# Fitting a minibinder to a Moraxella DUF2147 protein

The surface covered by this binder was a patch of strands and loops on a DUF2147 domain-containing protein from Moraxella. It mixed positively charged lysine and arginine side chains with hydrophobic leucine and isoleucine, and offered exposed backbone for hydrogen bonding.

Target sequence: MKFATKLMAIGAGVLLSASAMAADPIVGKWKMTEKGEAKAIITISQSGDKFVGVMTKGLTEKAKKTEGRTILTDIQSQGGGKYKGKGEHPTLRIKGTVNITVSGNNLTIKSITGTQTGVRQ

Starting minibinder, 93 residues long: EEEEEEEELEEEMEEITIPEDYQPGGQILQKVMDEVREELKSKGGGLSKKDIEKIRKKYRKKLRKPLRREYKDKGKRKTMLKVFDKMFKDLIQ

Folding the sequences together gives this model.
């Protein structure tokens, strides 16, 4: 009775815990830097089986003018901490493919305009 | 030449979508932008608008041969030059 009840509760808790452990490493807040200058904080979240990134804080006067913009869309995991999707430069209105790598607390975004690096906040 | 410069200013407000097969041109742009950054750094600042425009024209011209080798399609090369102009303006602002 008591042991069987504990096993059922533990089993149900383990299953629920496994679902809660599904957060992807790319999800979170990232402080983005380009050529050594901090530019913005982006927040990456999951939308279905894909990811989206919004610039939630500008760290330069120029970036502050574009706060709230969605700059990453259709980001899909390719395995091994690699991702691919669409990006937009918020002030230049340049859209194109981006390739993203996440390793621990570091994120790298490569696009036609260059490479930006981010540190998990 | 002067009309092209005015058109490029108007096109700065234009949204540009870059297909994935344009990615090799990105390396060409990025290398030239690194050279632009080095020249601006060496000059220290205090550049007039005329000095900045002279630098833009200089490096925009440097892109012509590498882009011709990479893209036989004139439309693709024009698109990459528009991207350069946007990147340059962003860098100096």
């Amino acid at each position: 009775m008591k042991f069987a009840t504990k096993l059922m509760a533990i089993g149900a808790g383990v299953l629920l815990s496994a679902s809660a452990m599904a957060a992807d490493p790319i999800v979170g807040k990232w402080k983005m830097t380009e050529k050594g200058e901090a530019k913005a904080i982006i927040t990456i979240s999951q939308s279905g089986d894909k990811f989206v990134g919004v610039m939630t804080k500008g760290l330069t006067e120029k970036a502050k003018k574009t706060e709230g913009r969605t700059i990453l869309t259709d980001i899909q995991s390719q395995g091994g901490g690699k991702y691919k999707g669409k990006g937009e430069h918020p002030t230049l209105r340049i859209k194109g493919t981006v390739n993203i790598t996440v390793s621990g607390n570091n994120l790298t975004i490569k696009s036609i305009t260059g490479t930006q690096t981010g540190v998990r906040q | 030449e002067e009309e092209e410069e005015e058109e490029e200013l108007e096109e700065e407000m234009e949204e540009i979508t870059i297909p994935e097969d344009y990615q090799p041109g990105g390396q060409i742009l990025q290398k030239v932008m690194d050279e632009v950054r080095e020249e601006l750094k060496s000059k220290g600042g205090g550049l007039s608008k005329k000095d900045i425009e002279k630098i833009r024209k200089k490096y925009r011209k440097k892109l012509r041969k590498p882009l011709r080798r990479e893209y036989k399609d004139k439309g693709k090369r024009k698109t990459m030059l528009k991207v350069f102009d946007k990147m340059f303006k962003d860098l100096i602002q």

All structures and outcomes here were predicted by computation, and none was tested in an experiment.

At the start, a binder loop ran along the target strand bearing Arg93 and Lys95, while the binder's second and fourth helices met target residues including Leu92, Ile94 and Ile112. A script chose mutations in the binder, and each design was compared with the best so far, called the reference.

## Tyrosine in place of Lys86

Tyrosine in place of Lys86 left predicted binding about the same, so the reference stood. From the fourth helix, the lysine had hydrogen-bonded to the backbone of target Leu92 and rested against Leu92 and Ile94. Tyrosine kept only the Ile94 contact, while binder Asp90 gained a hydrogen bond to target Thr91, perhaps offsetting the loss.

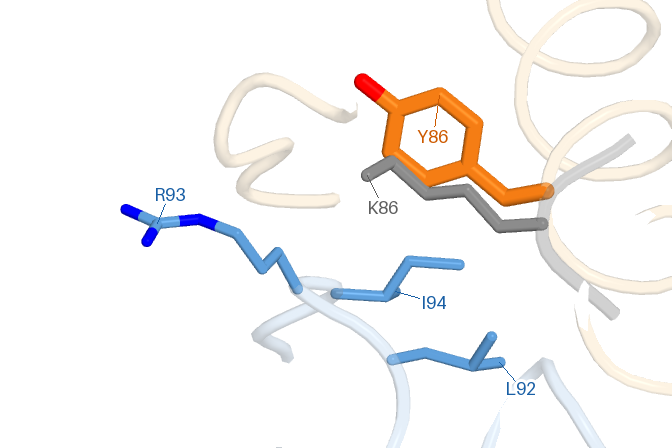
Tyrosine (orange) in place of Lys86 (gray), with target Leu92, Arg93 and Ile94 in blue. Only one of the repeated predictions is pictured each time, with dashes for its possible hydrogen bonds; the text goes by what most predictions agree on, which may be fewer bonds.

## Threonine in place of Glu20, methionine in place of Gln23

For threonine at 20 with methionine at 23, the prediction was sharply reduced binding. Glu20, in the loop, had formed a salt bridge with target Lys84, whereas Gln23, in the second helix, only grazed target Thr97 and Ile112. This design could not be placed reliably. Losing the charge pair may have mattered, but neither mutation was tried alone.

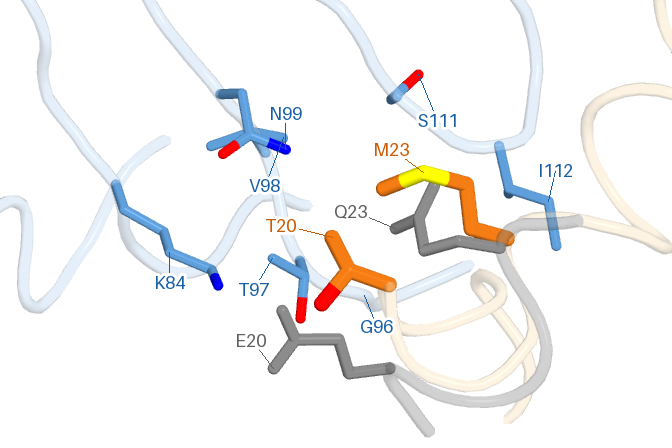
Threonine at 20 and methionine at 23, overlaid on the reference pose near target Lys84, Thr97 and Ile112.

## Alanine in place of Glu15, phenylalanine in place of Lys86

Alanine at 15 with phenylalanine at 86 probably impaired binding, according to the prediction. The loop's Glu15 had formed salt bridges with target Arg93 and Lys95, despite lying near the target's negative Glu88. No dependable structure emerged. Since another aromatic residue had been tolerated at 86, the missing glutamate seemed the likelier cause.

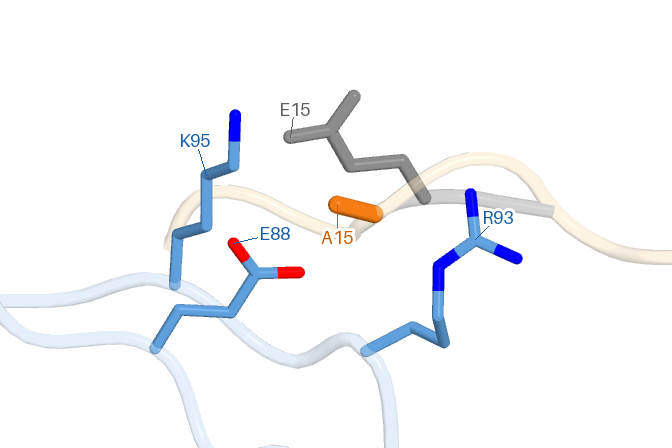
Alanine in place of Glu15, with target Glu88, Arg93 and Lys95.

## Alanine in place of Glu12, isoleucine in place of Met80

With alanine at 12 and isoleucine at 80, the computed call was better binding, and this design became the reference. Position 12, in the first helix, had no lasting target contact either way. In the fourth helix, Met80 had packed against target Ile112; isoleucine hardly reached it, but binder Tyr22 now leaned on it. Repacking may have helped, though neither mutation could be credited separately.

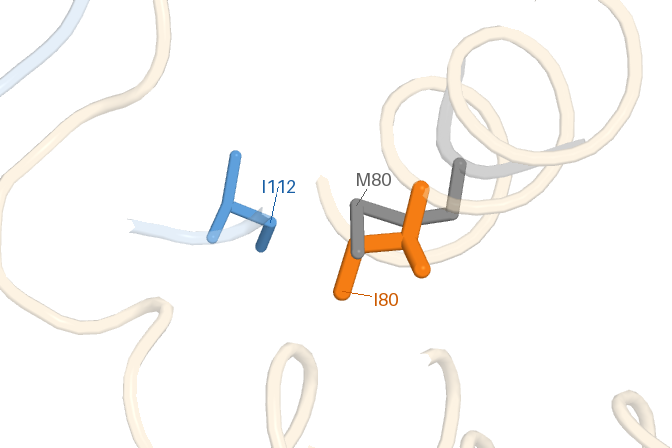
Isoleucine in place of Met80, beside target Ile112.

## Valine in place of Ile18

Valine in place of Ile18 appeared to improve modelled binding and was carried forward. Both residues linked the loop's backbone to that of target Lys95 and touched target Ile112. Binder Leu29 now also reached Ile112, while binder Gln30 lost its hydrogen bond to the backbone of target Ser111. Valine is one carbon smaller but equally at home in an extended backbone, so it may have let its neighbours settle closer.

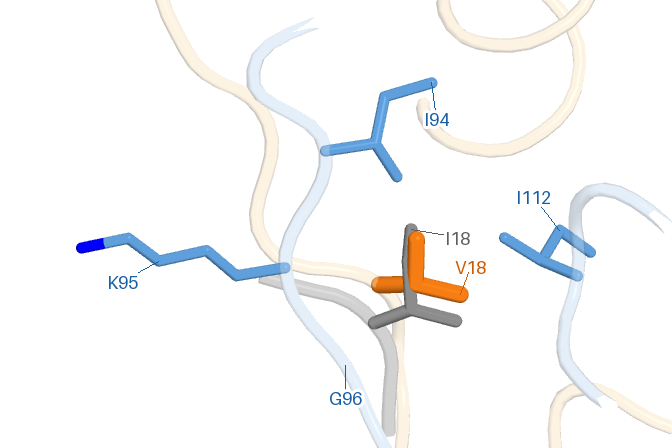
Valine in place of Ile18, with target Ile94, Lys95, Gly96 and Ile112.

## Asparagine in place of Glu15, isoleucine in place of Val83

The design with asparagine at 15 and isoleucine at 83 was a far weaker predicted binder than the reference. Position 83, in the fourth helix, still met target Ile94 and Ile112. Neutral asparagine, however, gave up the salt bridges to target Arg93 and Lys95 and merely brushed Arg93. Packing also disappeared between binder Leu29 and target Ile112, and between binder Lys86 and target Leu92. The lost charge was a plausible cause, although extra bulk at 83 could have contributed.

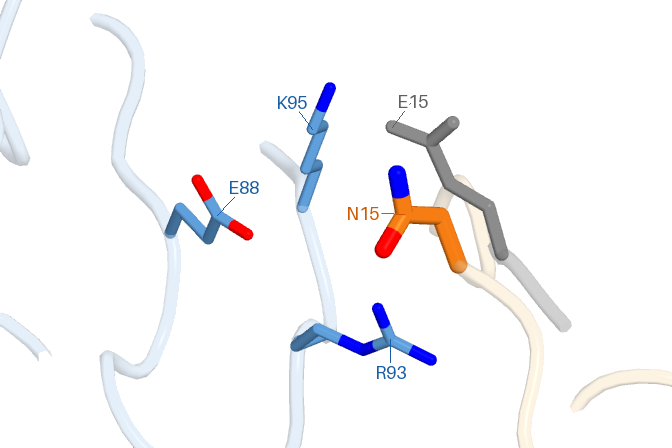
Asparagine in place of Glu15, with target Glu88, Arg93 and Lys95.

## Aspartate in place of Ile16, tyrosine in place of Gln30

Aspartate at 16 and tyrosine at 30 made predicted binding much worse. Ile16 had paired its backbone with target Arg93 and Lys95, and Gln30, in the second helix, had hydrogen-bonded to the backbone of target Ile112 and Thr113. The new arrangement was uncertain. Aspartate suits strand-like pairing poorly and tyrosine cannot copy glutamine's geometry, so either could have been responsible.

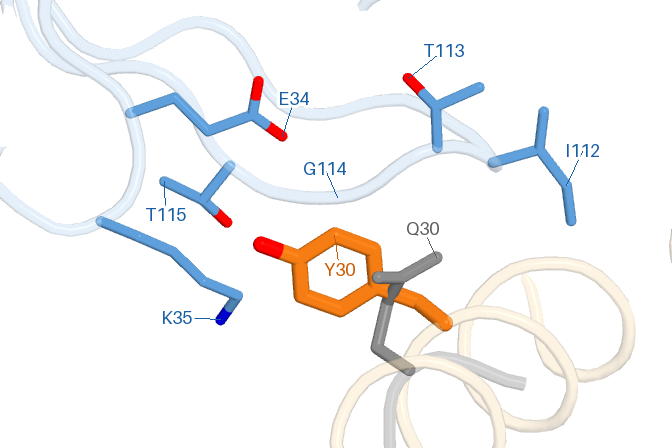
Tyrosine in place of Gln30, overlaid on the reference pose near target Ile112, Thr113 and Gly114.

## Glutamine in place of Glu20, glutamate in place of Lys86

For glutamine at 20 with glutamate at 86, the prediction was reduced binding. Glutamine lost the salt bridge to target Lys84. Glutamate lost the hydrogen bond to target Leu92 and only skimmed Leu92 and Ile94. Binder Glu15 also lost its bridge to target Arg93, and new packing between binder Ile16 and target Ile94 apparently did not compensate.

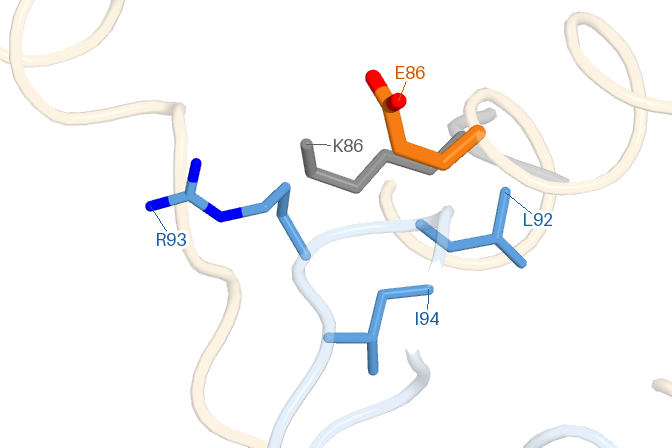
Glutamate in place of Lys86, with target Leu92, Arg93 and Ile94.

## Isoleucine in place of Glu20, lysine in place of Tyr22

Isoleucine at 20 with lysine at 22 was expected to impair binding severely. Tyr22, in the second helix, had lain against target Thr97, Ser111 and Ile112, hydrogen-bonding to Asn99 and the backbone of Lys110. No trustworthy pose was found, but removing that ring and the bridge to target Lys84 plausibly loosened neighbouring anchors together.

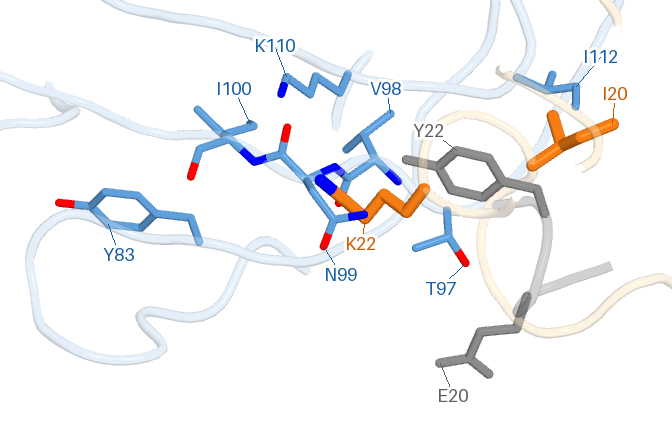
Lysine at 22 and isoleucine at 20, overlaid on the reference pose near target Thr97, Asn99, Lys110 and Ile112.

## Valine in place of Ile16, alanine in place of Gly26

With valine at 16 and alanine at 26, the computed call was better binding, and both joined the reference. Valine preserved the backbone pairing with target Arg93 and Lys95. In the second helix, alanine packed against target Ile112, which glycine had scarcely touched. Binder Tyr22 gained packing with target Lys110, while binder Gln30 lost it with target Gly114. Alanine's methyl group may have filled a gap and steadied the helix, but its effect was not isolated.

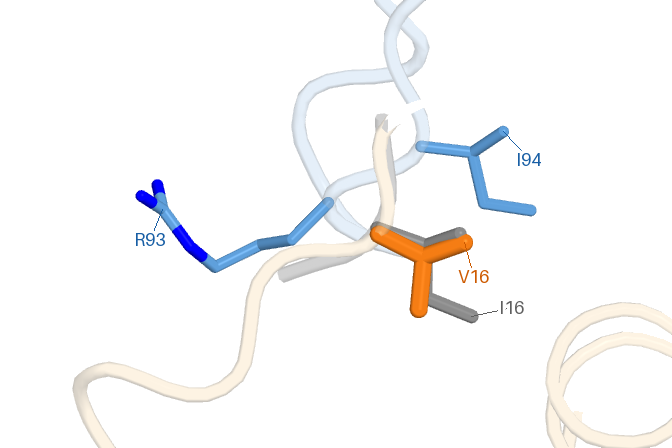
Valine in place of Ile16, with target Arg93 and Ile94.

## Valine in place of Glu15, aspartate in place of Glu20

Valine at 15 with aspartate at 20 appeared to impair modelled binding greatly. The binder's placement became unclear, leaving only chemistry as a guide. Valine cannot form salt bridges with target Arg93 and Lys95, and aspartate, although still negative, may have been too short to reach target Lys84.

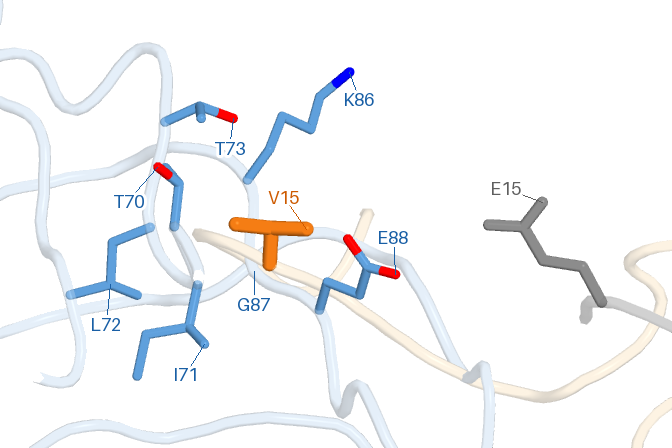
Valine in place of Glu15, overlaid on the reference pose with target Lys86, Gly87 and Glu88.

## Arginine in place of Glu14

The design with arginine in place of Glu14 was a much weaker predicted binder than the reference. This loop glutamate had made only glancing contact with target Arg93, yet the mutant had no reliable bound structure. Direct contacts did not explain so large an effect; repulsion between the new arginine and the positive target strand was one possibility.

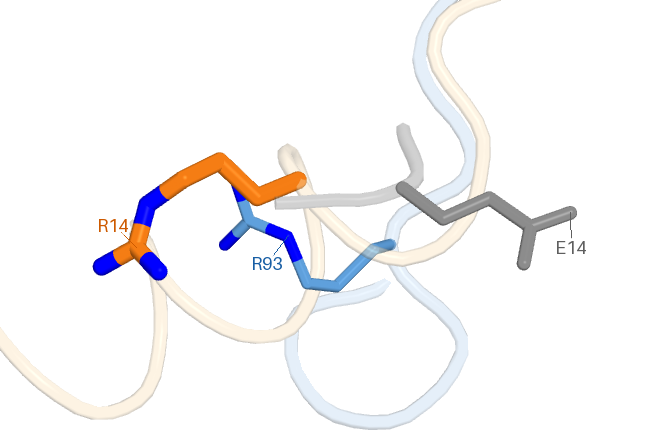
Arginine in place of Glu14, overlaid on the reference pose beside target Arg93.

## Histidine in place of Tyr22

Histidine in place of Tyr22 made predicted binding far worse. The smaller ring still touched target Thr97, Ser111 and Ile112, but lost the packing against Lys110 and the hydrogen bonds to Asn99 and the Lys110 backbone. This suggested that a ring alone was insufficient, and that tyrosine's reach and hydroxyl group mattered.

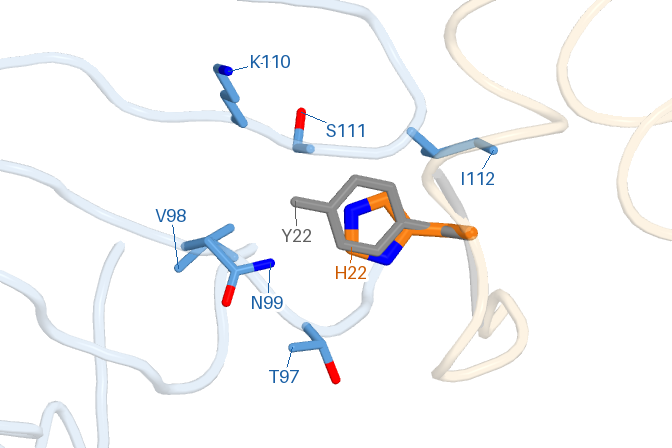
Histidine in place of Tyr22, with target Thr97, Asn99, Lys110, Ser111 and Ile112.

## Tryptophan in place of Val18, glutamate in place of Met87

For tryptophan at 18 with glutamate at 87, the prediction was greatly reduced binding. Val18 had fitted against target Ile112, and Met87, in the fourth helix, against target Thr113. The new contacts could not be established. Tryptophan may have crowded a small space, while glutamate put a charge where a nonpolar chain had been.

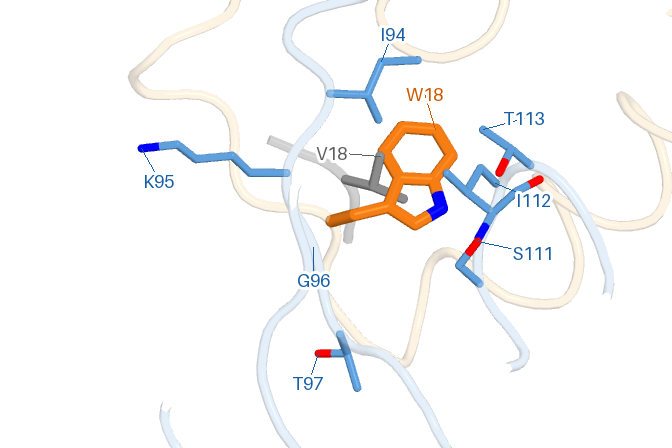
Tryptophan in place of Val18, overlaid on the reference pose near target Ile94, Lys95 and Ile112.

## Aspartate in place of Val18, threonine in place of Asp34

Aspartate at 18 with threonine at 34 was expected to impair binding heavily. Asp34, in the second helix, had by then only a faint contact with target Lys35. Although no convincing complex emerged, position 18 seemed the likelier problem, since burying a charge against target Ile112 would be costly.

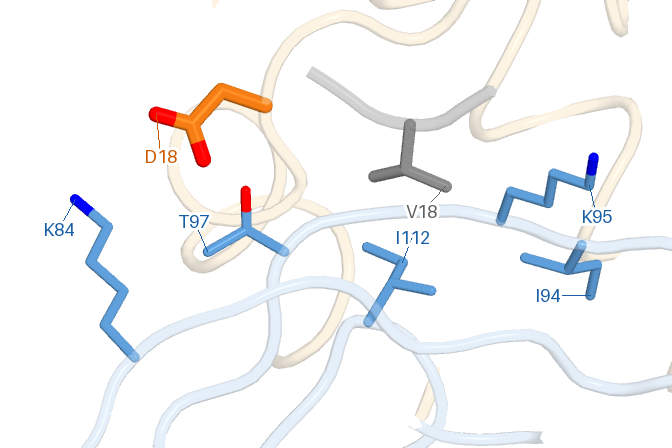
Aspartate in place of Val18, overlaid on the reference pose near target Ile94, Lys95 and Ile112.

## Lysine in place of Ser42, arginine in place of Lys86

With lysine at 42 and arginine at 86, the computed call was essentially no difference, and neither was kept. Position 42, in the second helix, made no persistent target contact. Arginine retained lysine's contacts and added a hydrogen bond to the backbone of target Arg93, while binder Glu15 lost its bridge to target Lys95. The changes may have cancelled out.

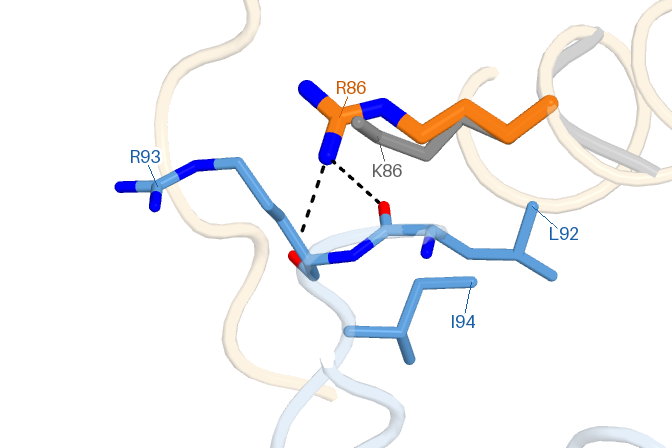
Arginine in place of Lys86, with target Leu92, Arg93 and Ile94.

## Arginine in place of Glu15, lysine in place of Glu20

Arginine at 15 with lysine at 20 appeared to weaken modelled binding drastically. The glutamates had paired with target Arg93, Lys95 and Lys84. Reversing their charges presumably turned attraction into repulsion, though the structure was too uncertain to show it.

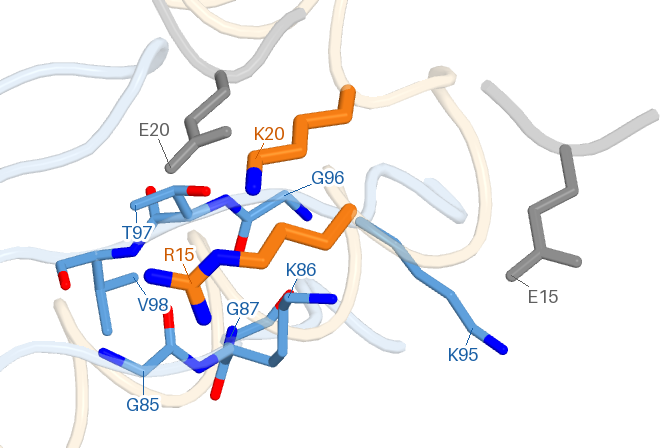
Arginine at 15 and lysine at 20, overlaid on the reference pose with target Lys86, Lys95 and Thr97.

## Isoleucine in place of Glu15, phenylalanine in place of Met87

The design with isoleucine at 15 and phenylalanine at 87 was a far weaker predicted binder than the reference. It had no well-defined position on the target. Isoleucine could not replace the salt bridges to target Arg93 and Lys95, and a rigid ring may have fitted target Thr113 less well than flexible methionine.

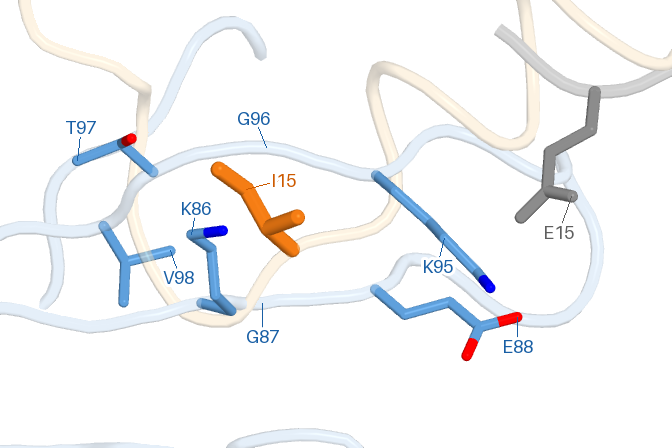
Isoleucine in place of Glu15, overlaid on the reference pose with target Glu88 and Lys95.

## Asparagine in place of Tyr22

Asparagine in place of Tyr22 made predicted binding worse. It still touched target Ile112 but lost tyrosine's other packing and its hydrogen bonds to target Asn99 and Lys110. Instead it bonded to the backbone of target Thr97, and binder Gln23 to that of target Ser111. These replacements might explain why the decline was milder than with histidine.

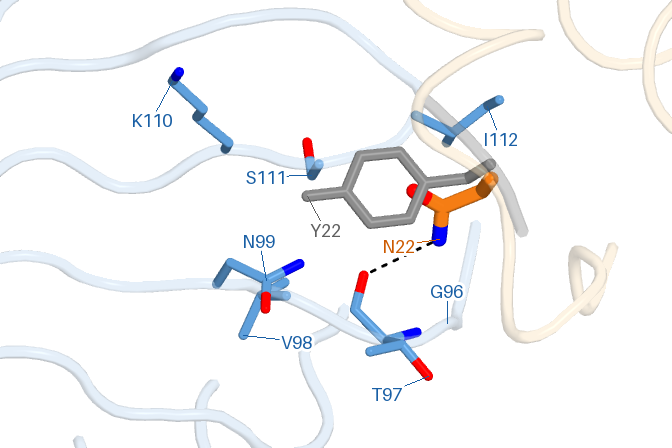
Asparagine in place of Tyr22, with target Thr97, Asn99, Lys110 and Ile112.

## The final design and what the target wanted

The best design arose when valine at 16 and alanine at 26 joined the earlier Ala12, Val18 and Ile80. It was predicted to bind far better than the start, with a confidently modelled interface.

Final sequence: EEEEEEEELEEAMEEVTVPEDYQPGAQILQKVMDEVREELKSKGGGLSKKDIEKIRKKYRKKLRKPLRREYKDKGKRKTILKVFDKMFKDLIQ

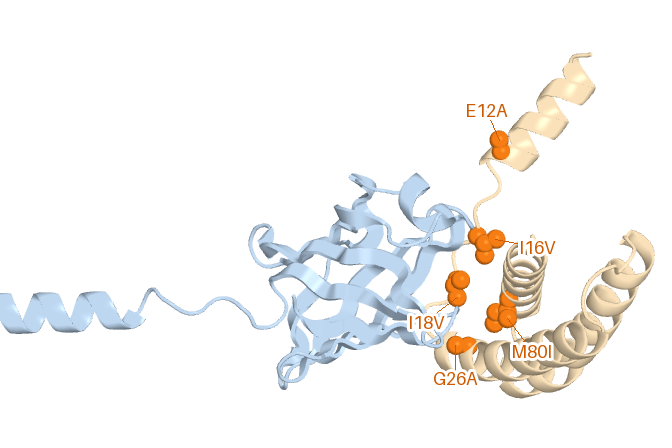
The final complex, with the target pale blue, the binder pale orange and side chains that differ from the start as orange spheres.

The predictions favored an acidic binder loop paired backbone to backbone with the target strand. Valines at 16 and 18 suited that pairing, with Glu15 facing target Arg93 and Lys95, and Glu20 facing target Lys84. Around target Ile112, they favored a snug nonpolar cluster of binder Val18, Ala26, Leu29 and Val83. Tyrosine was the preferred residue at binder position 22, combining packing with hydrogen bonds to target Asn99 and Lys110.

In the fourth helix, binder Met87 met target Thr113 and binder Asp90 paired with target Lys62, though neither was probed alone. Binder position 86 was more forgiving, accepting tyrosine or arginine without gain.

The clearest things to avoid were arginine at binder position 14 and shorter replacements for Tyr22. Designs that replaced Glu15 or Glu20, or put bulk or charge at 18, were also consistently disfavored, although that evidence came entirely from paired mutations.